# Side-chain swaps in a minibinder against protein adenylyltransferase

The target was protein adenylyltransferase, with this sequence: MEKLRIDLPIEKIEDFCKKWKIQEFALFGSVLREDFRHDSDIDILVTFSEEAKHTLFDLVHMENELKEIFGREVDIVSRRGIETSRNYIRRNAILNSAEAVYAA

The starting minibinder had this sequence: QYESDVDEFFERLKRIKSDGKSKEEAARKFLRFLERLLYFLYGNVGFRDEELMKEYIEAFYEYYLGRKSEESVREVLRKIADELLQ

Predicted structure:
């Protein structure tokens, strides 16, 4: 909603989220700021449903699929994971700045 | 059964290891990837064995430092596939 530096393929994002059992898909980081470059990765905060049973291999699959969707590298951060982080400064920075673009 | 998953994951490690315009940038990108792996494991699998998770992350970091060979890392990934997907 704020200054997104890319066009969002909402239909593809929705299909991706349904496939991977994602409840919320949000952007954070430089994609929301003026320092976003043509070669910048897209930072994505996802909330997986409680029944999702993904592996670390699935993380790479998801990022590769999103690379095809966005046309550049993406970095997925699990919301449930970062909420357990003891690094409260980074945790709060990400959680307070993220902008949801899909919610189930 | 998991060899394509192992290959794809290892290719990601290899790509990130060489990514970046300086040694400092490459190191930062690699550690950032390891951090995201930790968040993913904590948040998604109910994985509570911190010592085992630490072992996996250390193996990937030793690969970055040149202390583990490609084959050794692939064996770690195969063990992860057997343990996490069961």
């Amino acid at each position: 909603m704020e200054k997104l530096r890319i066009d969002l393929p909402i239909e593809k994002i929705e299909d991706f989220c349904k496939k991977w059992k994602i409840q919320e898909f949000a952007l954070f980081g430089s994609v929301l700021r003026e320092d976003f470059r043509h070669d910048s990765d897209i930072d994505i905060l996802v909330t997986f449903s409680e029944e999702a049973k993904h592996t670390l291999f699935d993380l790479v699959h998801m990022e590769n699929e999103l690379k095809e969707i966005f046309g550049r590298e993406v970095d997925i951060v699990s919301r449930r994971g970062i909420e357990t982080s003891r690094n409260y400064i980074r945790r709060n920075a990400i959680l307070n700045s993220a902008e949801a673009v899909y919610a189930a | 059964q998991y060899e394509s998953d192992v290959d794809e994951f290892f290719e990601r490690l290899k790509r990130i290891k060489s990514d970046g315009k300086s040694k400092e940038e490459a190191a930062r990108k690699f550690l950032r990837f390891l951090e995201r792996l930790l968040y993913f494991l904590y948040g998604n699998v109910g994985f509570r064995d911190e010592e085992l998770m630490k072992e996996y992350i250390e193996a990937f970091y030793e690969y970055y430092l040149g202390r583990k060979s490609e084959e050794s890392v692939r064996e770690v990934l195969r063990k992860i596939a057997d343990e996490l997907l069961q």

All structures and effects on binding described here were computed, and none was measured.

## Helix 1 along the target's helical face

Round 1 made two swaps in the binder, Phe9→Tyr in helix 1 and Val45→Arg in helix 2. The variant scored far below the reference, meaning the best design so far, here the starting one. Tyr9 lay against target Leu56, Phe57 and Val60 just as Phe9 had, while Arg45 reached target Lys53, where valine had had no regular partner. Binder Phe40 lost touch with target Met62. A hydroxyl on a greasy patch or the added charge could have been costly, but the round could not separate them.

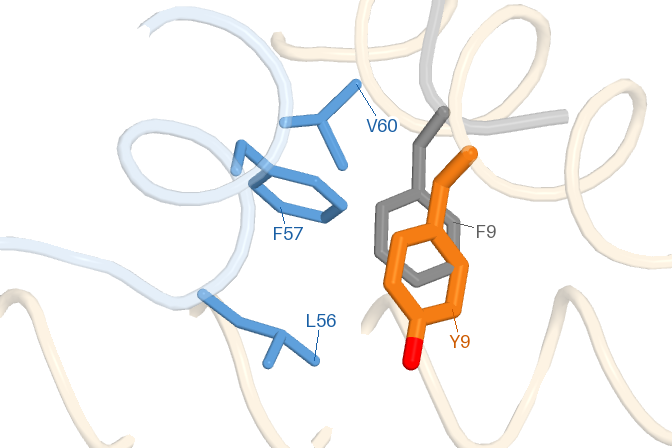
Phe9→Tyr, with the old side chain in gray, the new one in orange and target Leu56, Phe57 and Val60 in blue. Each close-up shows one of several predicted models, with close polar atoms joined by dashes; the text follows the consensus of the predictions, so the two can differ.

Round 2 tried Glu8→Ala, which was computed to be neutral, so the reference stayed. Glu8 had rested on target Val60 and hydrogen-bonded to His61 and Asn64, all of which alanine only grazed. Binder Arg12 meanwhile traded its bond to target Asn64 for salt bridges with Glu73 and Asp75 and a bond to the Val74 backbone, which may have offset the loss.

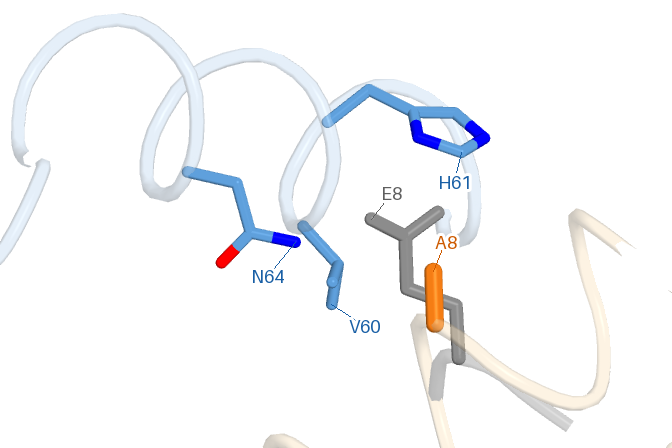
Glu8→Ala beside target Val60, His61 and Asn64.

## Helix 2 and the target's acidic patch

Round 3 combined Phe40→Ala in helix 2 with Leu77→Ala in helix 4, and predicted affinity decreased sharply. The variant could not be placed reliably on the target. Phe40 had sat among target Phe48, His54, Thr55, Leu56, Leu59 and Met62, whereas Leu77 had merely brushed Phe57. Emptying that largely hydrophobic pocket seemed the likelier cause, although neither swap was tested alone.

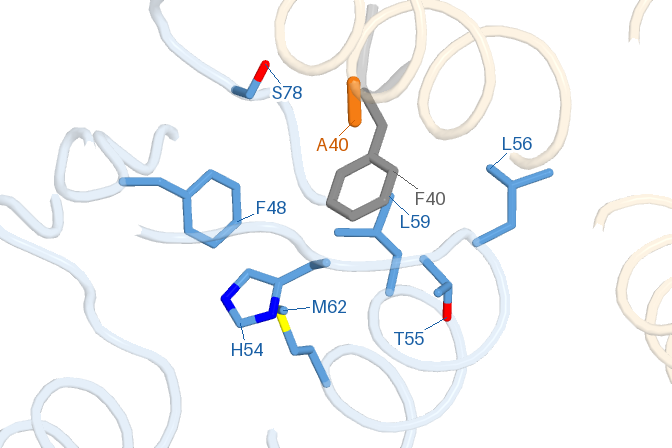
Phe40→Ala among target Phe48, His54, Thr55, Leu56, Leu59 and Met62.

In round 4, Arg36→Leu on its own was computed to be strongly unfavorable, and it too left no trustworthy model of the complex. Arg36 had formed salt bridges with target Glu63 and Asp75, lain against Asp75 and Val77, and hydrogen-bonded to the Ile76 backbone. Leucine is shorter and has neither a charge nor a side-chain donor, so it presumably left those acidic groups without their partner.

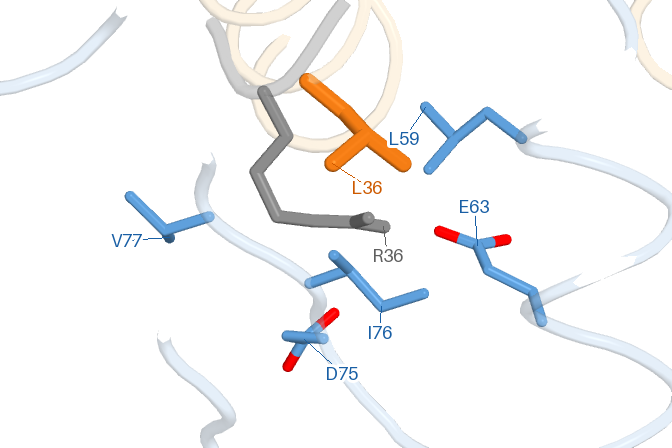
Arg36→Leu with target Leu59, Glu63, Asp75, Ile76 and Val77.

Round 5 paired Arg12→Ser in helix 1 with Leu37→Phe in helix 2, and scored below the reference. Arg12 had covered target Val60, paired with Glu63 and bonded to Asn64; serine hardly reached the surface. Phe37 made fuller contact with target Leu56 than leucine had, but binder Phe9 and Phe40 both came off that residue. Either the missing salt bridge or crowding by the new ring might have explained the drop.

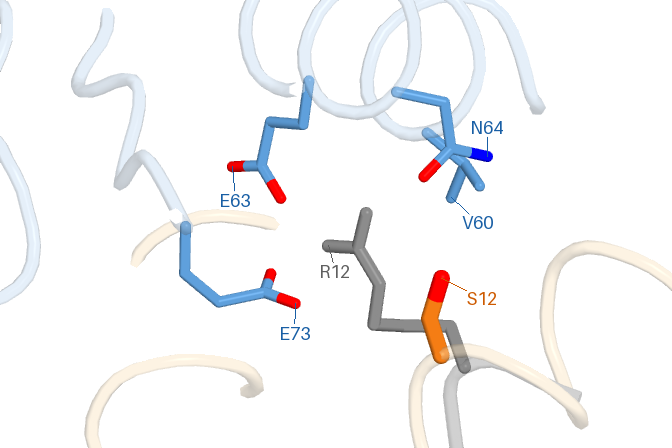
Arg12→Ser near target Val60, Glu63, Asn64 and Glu73.

Glu35→Lys and Phe40→His, made together in round 6, were predicted to be very harmful, and no dependable binding geometry emerged. Glu35 had formed a salt bridge with target Arg90, which lysine would be expected to repel. Histidine offered the Phe40 pocket a smaller, more polar ring. Both were plausible liabilities, and their shares remained unknown.

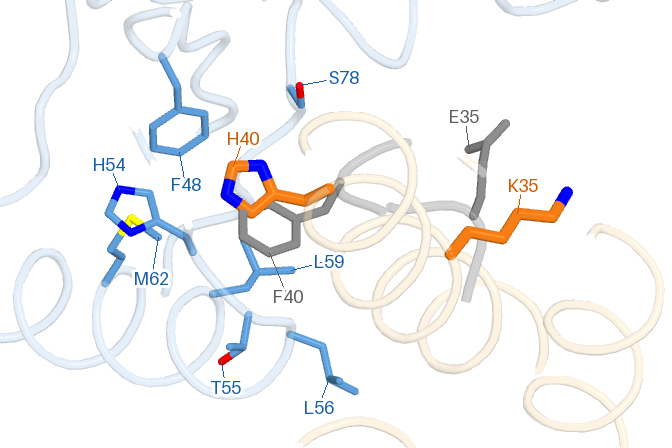
Phe40→His in the variant also carrying Glu35→Lys, overlaid on the earlier design's pose near target Phe48, His54, Leu56, Leu59 and Met62.

## Charged and aromatic positions on helix 1

Round 7 made the swap Arg12→Lys, and predicted affinity increased. Lysine kept the contact with target Val60 and the salt bridge to Glu63, gave up the hydrogen bond to Asn64, and added a salt bridge to Glu73. Its compact charged tip may have fitted between the two carboxylates better than arginine's broad guanidinium. The Lys12 design became the reference.

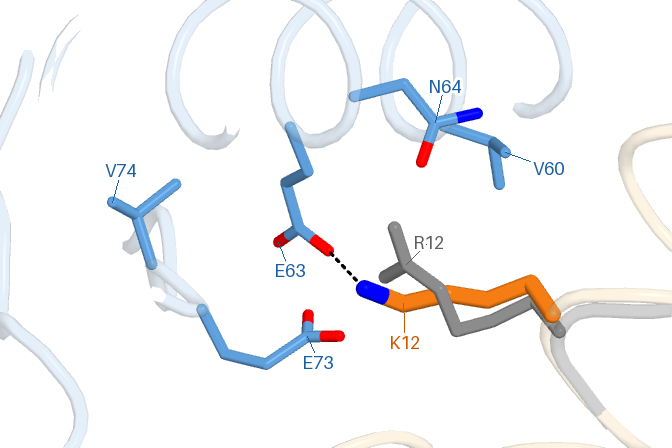
Arg12→Lys with target Val60, Glu63, Asn64, Glu73 and Val74.

Asp5→Ser, in round 8, was predicted to be harmless but brought no gain and was not kept. Serine still touched target Phe57 but lost aspartate's hydrogen bond to His61, against which binder Glu8 now settled. That exchange suggested the bond was worth little or was easily compensated.

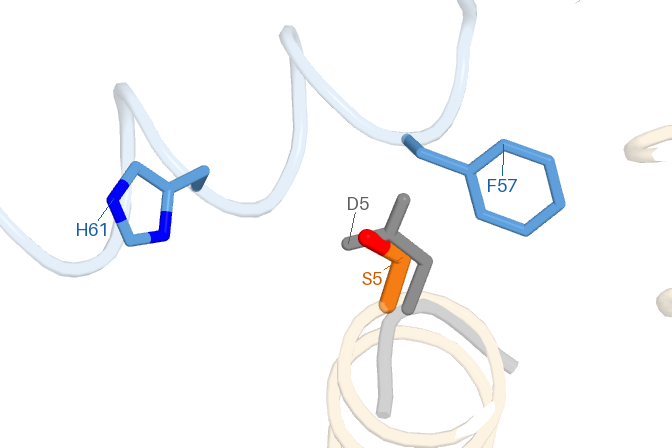
Asp5→Ser next to target Phe57 and His61.

Round 9 tested Phe9→Tyr alone, and it was computed to be unfavorable. The ring stayed on target Phe57 and Val60 but left Leu56, and binder Phe40 lost target Thr55 and Leu56, despite some contacts gained elsewhere. As tyrosine had kept its partners in round 1, the common thread was probably the cost of putting a hydroxyl against nonpolar side chains.

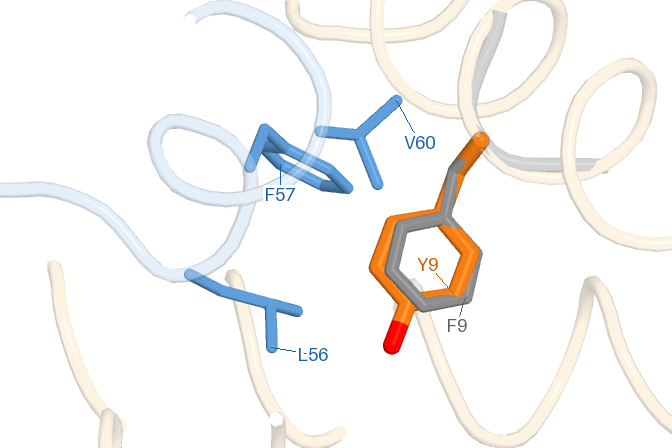
Phe9→Tyr with target Leu56, Phe57 and Val60.

## The far end of helix 2

In round 10, Leu41→Phe scored level with the reference and was set aside. Leucine had only skimmed target Leu56, and phenylalanine found no lasting contact at all, so the larger side chain apparently had nothing to fill.

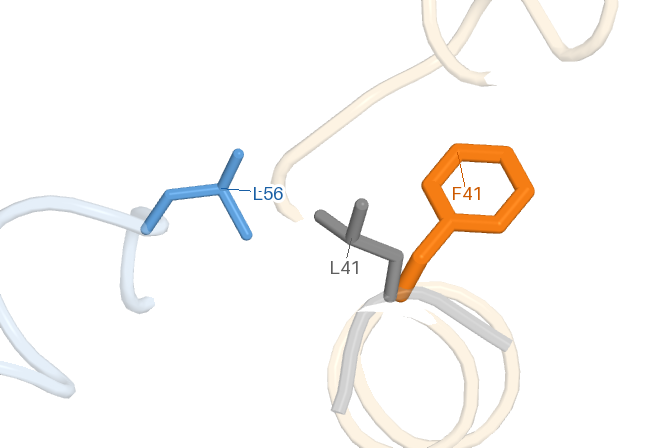
Leu41→Phe near target Leu56.

Round 11 brought Asp5→Glu together with Asn44→Asp, and the pair was computed to be favorable. Asn44 had hydrogen-bonded to the backbone of target His54; Asp44 instead lay against Phe48, bonded to Ser78 and formed a salt bridge with Arg80. Glu5 remained on target Phe57 without the bond to His61. The new charge pair at position 44 was the more persuasive explanation, though no variant isolated it. Both swaps entered the reference.

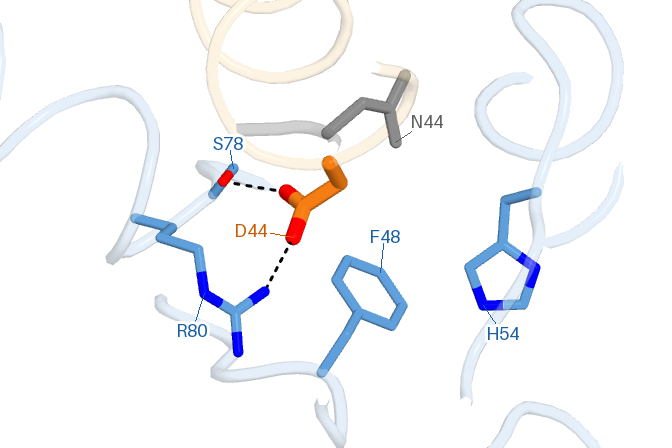
Asn44→Asp with target Phe48, His54, Ser78 and Arg80.

## Around target Leu56 and Phe57, and the binder's outer surface

Round 12 introduced Ala81→Asp in helix 4, and predicted affinity decreased. Alanine's methyl had rested on target Phe57, while aspartate made only glancing contact with Leu56 and Phe57. Binder Phe9 also slipped off target Leu56. A carboxylate is costly to strip of water, and this nonpolar surface probably offered nothing in return.

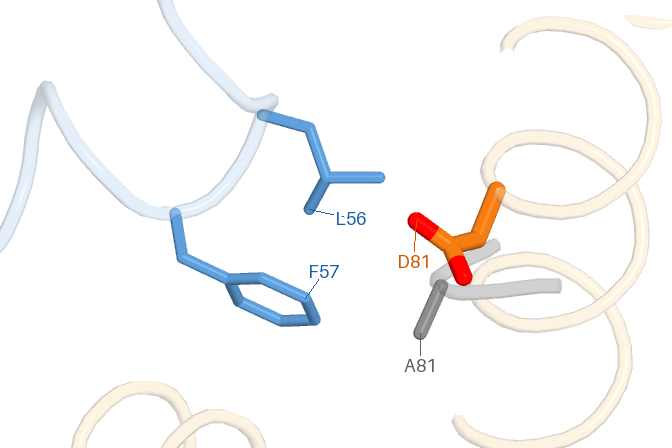
Ala81→Asp beside target Leu56 and Phe57.

Round 13 joined Val6→His in helix 1 to Arg36→Leu and scored far below the reference, with no convincing bound arrangement. Val6 had leaned on target Phe57, and Arg36 had bridged target Glu63 and Asp75. Since Arg36→Leu alone had produced a similar collapse, little could be learned about histidine at position 6.

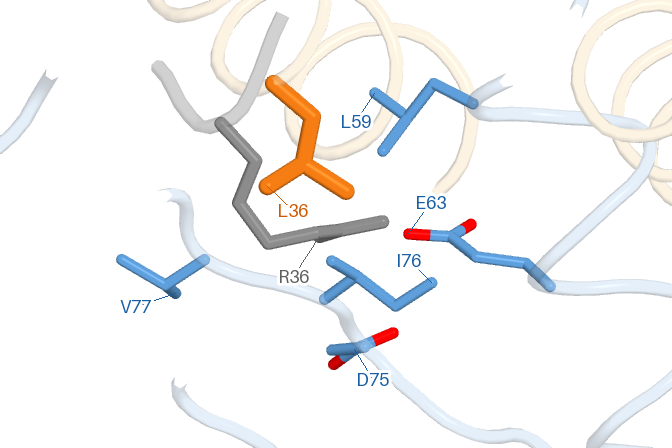
Arg36→Leu, overlaid on the earlier design's pose, with target Leu59, Glu63, Asp75, Ile76 and Val77.

The swap in round 14, Lys54→Arg in helix 3, was predicted to be harmful. Neither side chain touched the target consistently. There were scattered shifts elsewhere, with binder Val45 leaving target Thr55 and binder Tyr39 gaining a hydrogen bond to target Ser85, but the contacts did not explain the result.

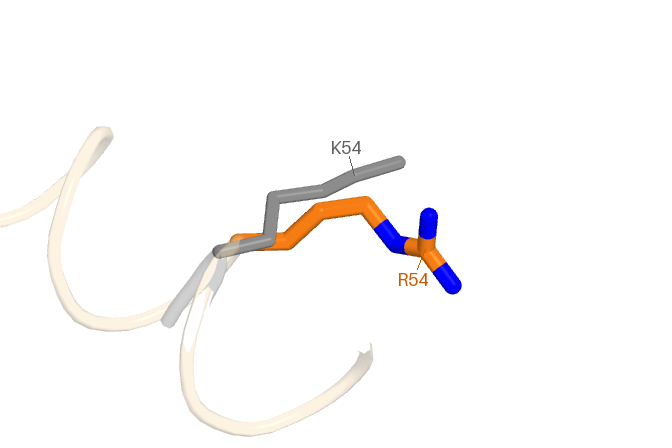
Lys54→Arg on the binder, with no target residue near enough to draw.

Round 15 tried Leu41→Glu in helix 2, which scored above the reference and was carried forward. Leu41 had by then come to rest on target Leu56, which glutamate scarcely reached. Binder Tyr56 gained a contact with that leucine, while binder Leu37 lost its own. Glu41 made no salt bridge to the target, so the contacts gave no clear reason. A water-friendly side chain may simply have suited this edge better than leucine or phenylalanine.

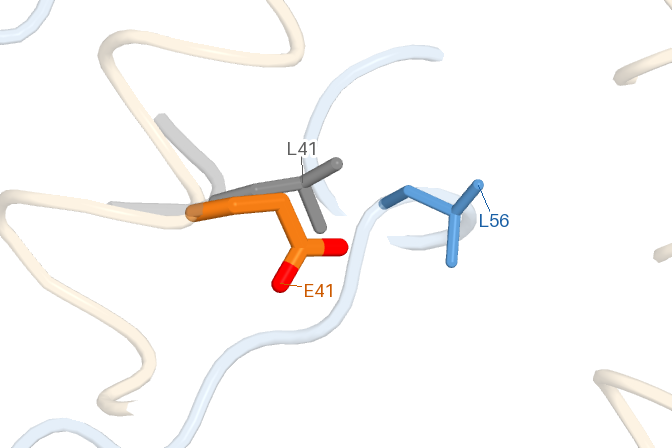
Leu41→Glu near target Leu56.

Round 16 applied Ala81→Asp to the Glu41 reference, where it was again computed to be unfavorable. This time aspartate stayed against target Phe57, but binder Leu85 lost target Thr55 and Phe57, and binder Phe33 left target Val60. A penalty with or without close contact at position 81 pointed to the charge itself as the poor match.

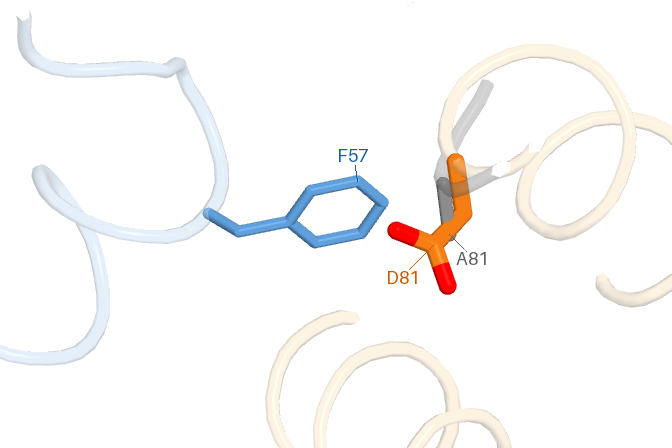
Ala81→Asp next to target Phe57.

## The whole interface

The best design came from round 15 and carried Asp5→Glu, Arg12→Lys, Leu41→Glu and Asn44→Asp. It scored far above the starting design, and its interface was predicted with confidence.

Its sequence was: QYESEVDEFFEKLKRIKSDGKSKEEAARKFLRFLERLLYFEYGDVGFRDEELMKEYIEAFYEYYLGRKSEESVREVLRKIADELLQ

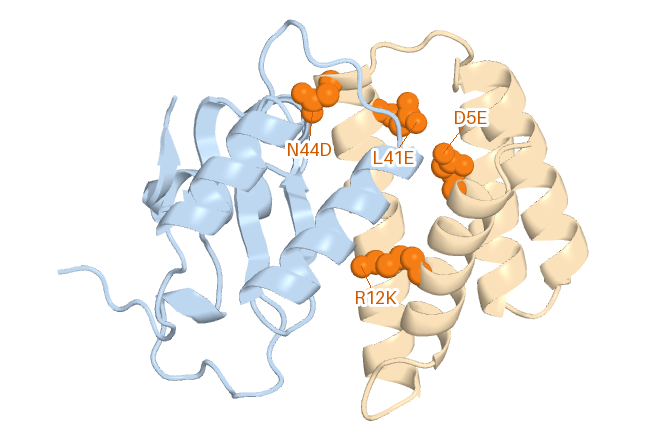
The final complex, with the target in pale blue, the binder in pale orange and the side chains changed from the start as orange spheres.

The predictions favored a hydrophobic center bordered by matched charges. At the center, binder Phe40 occupied the pocket around target Phe48, Leu56 and Leu59, Phe9 covered target Leu56, Phe57 and Val60, and the small, nonpolar Ala81 met target Phe57. Binder Tyr39 lay over target Gly81, Ile82 and Ser85, but was never varied.

Around that center, they favored positive side chains facing the target's acids: arginine at binder position 36 for Glu63 and Asp75, and lysine at 12 for Glu63 and Glu73. Acidic binder residues faced the target's arginines, Asp44 at Arg80 and Glu35 at Arg90, although the evidence for both came from paired swaps. Position 41 did best as glutamate, and positions 5 and 8 tolerated smaller side chains.

The predictions argued against replacing Arg36 with a hydrophobe, adding a hydroxyl at position 9 or putting a carboxylate at 81, and, for unclear reasons, against arginine at 54. On the less direct evidence of paired swaps, they also disfavored a smaller or more polar side chain in place of Phe40.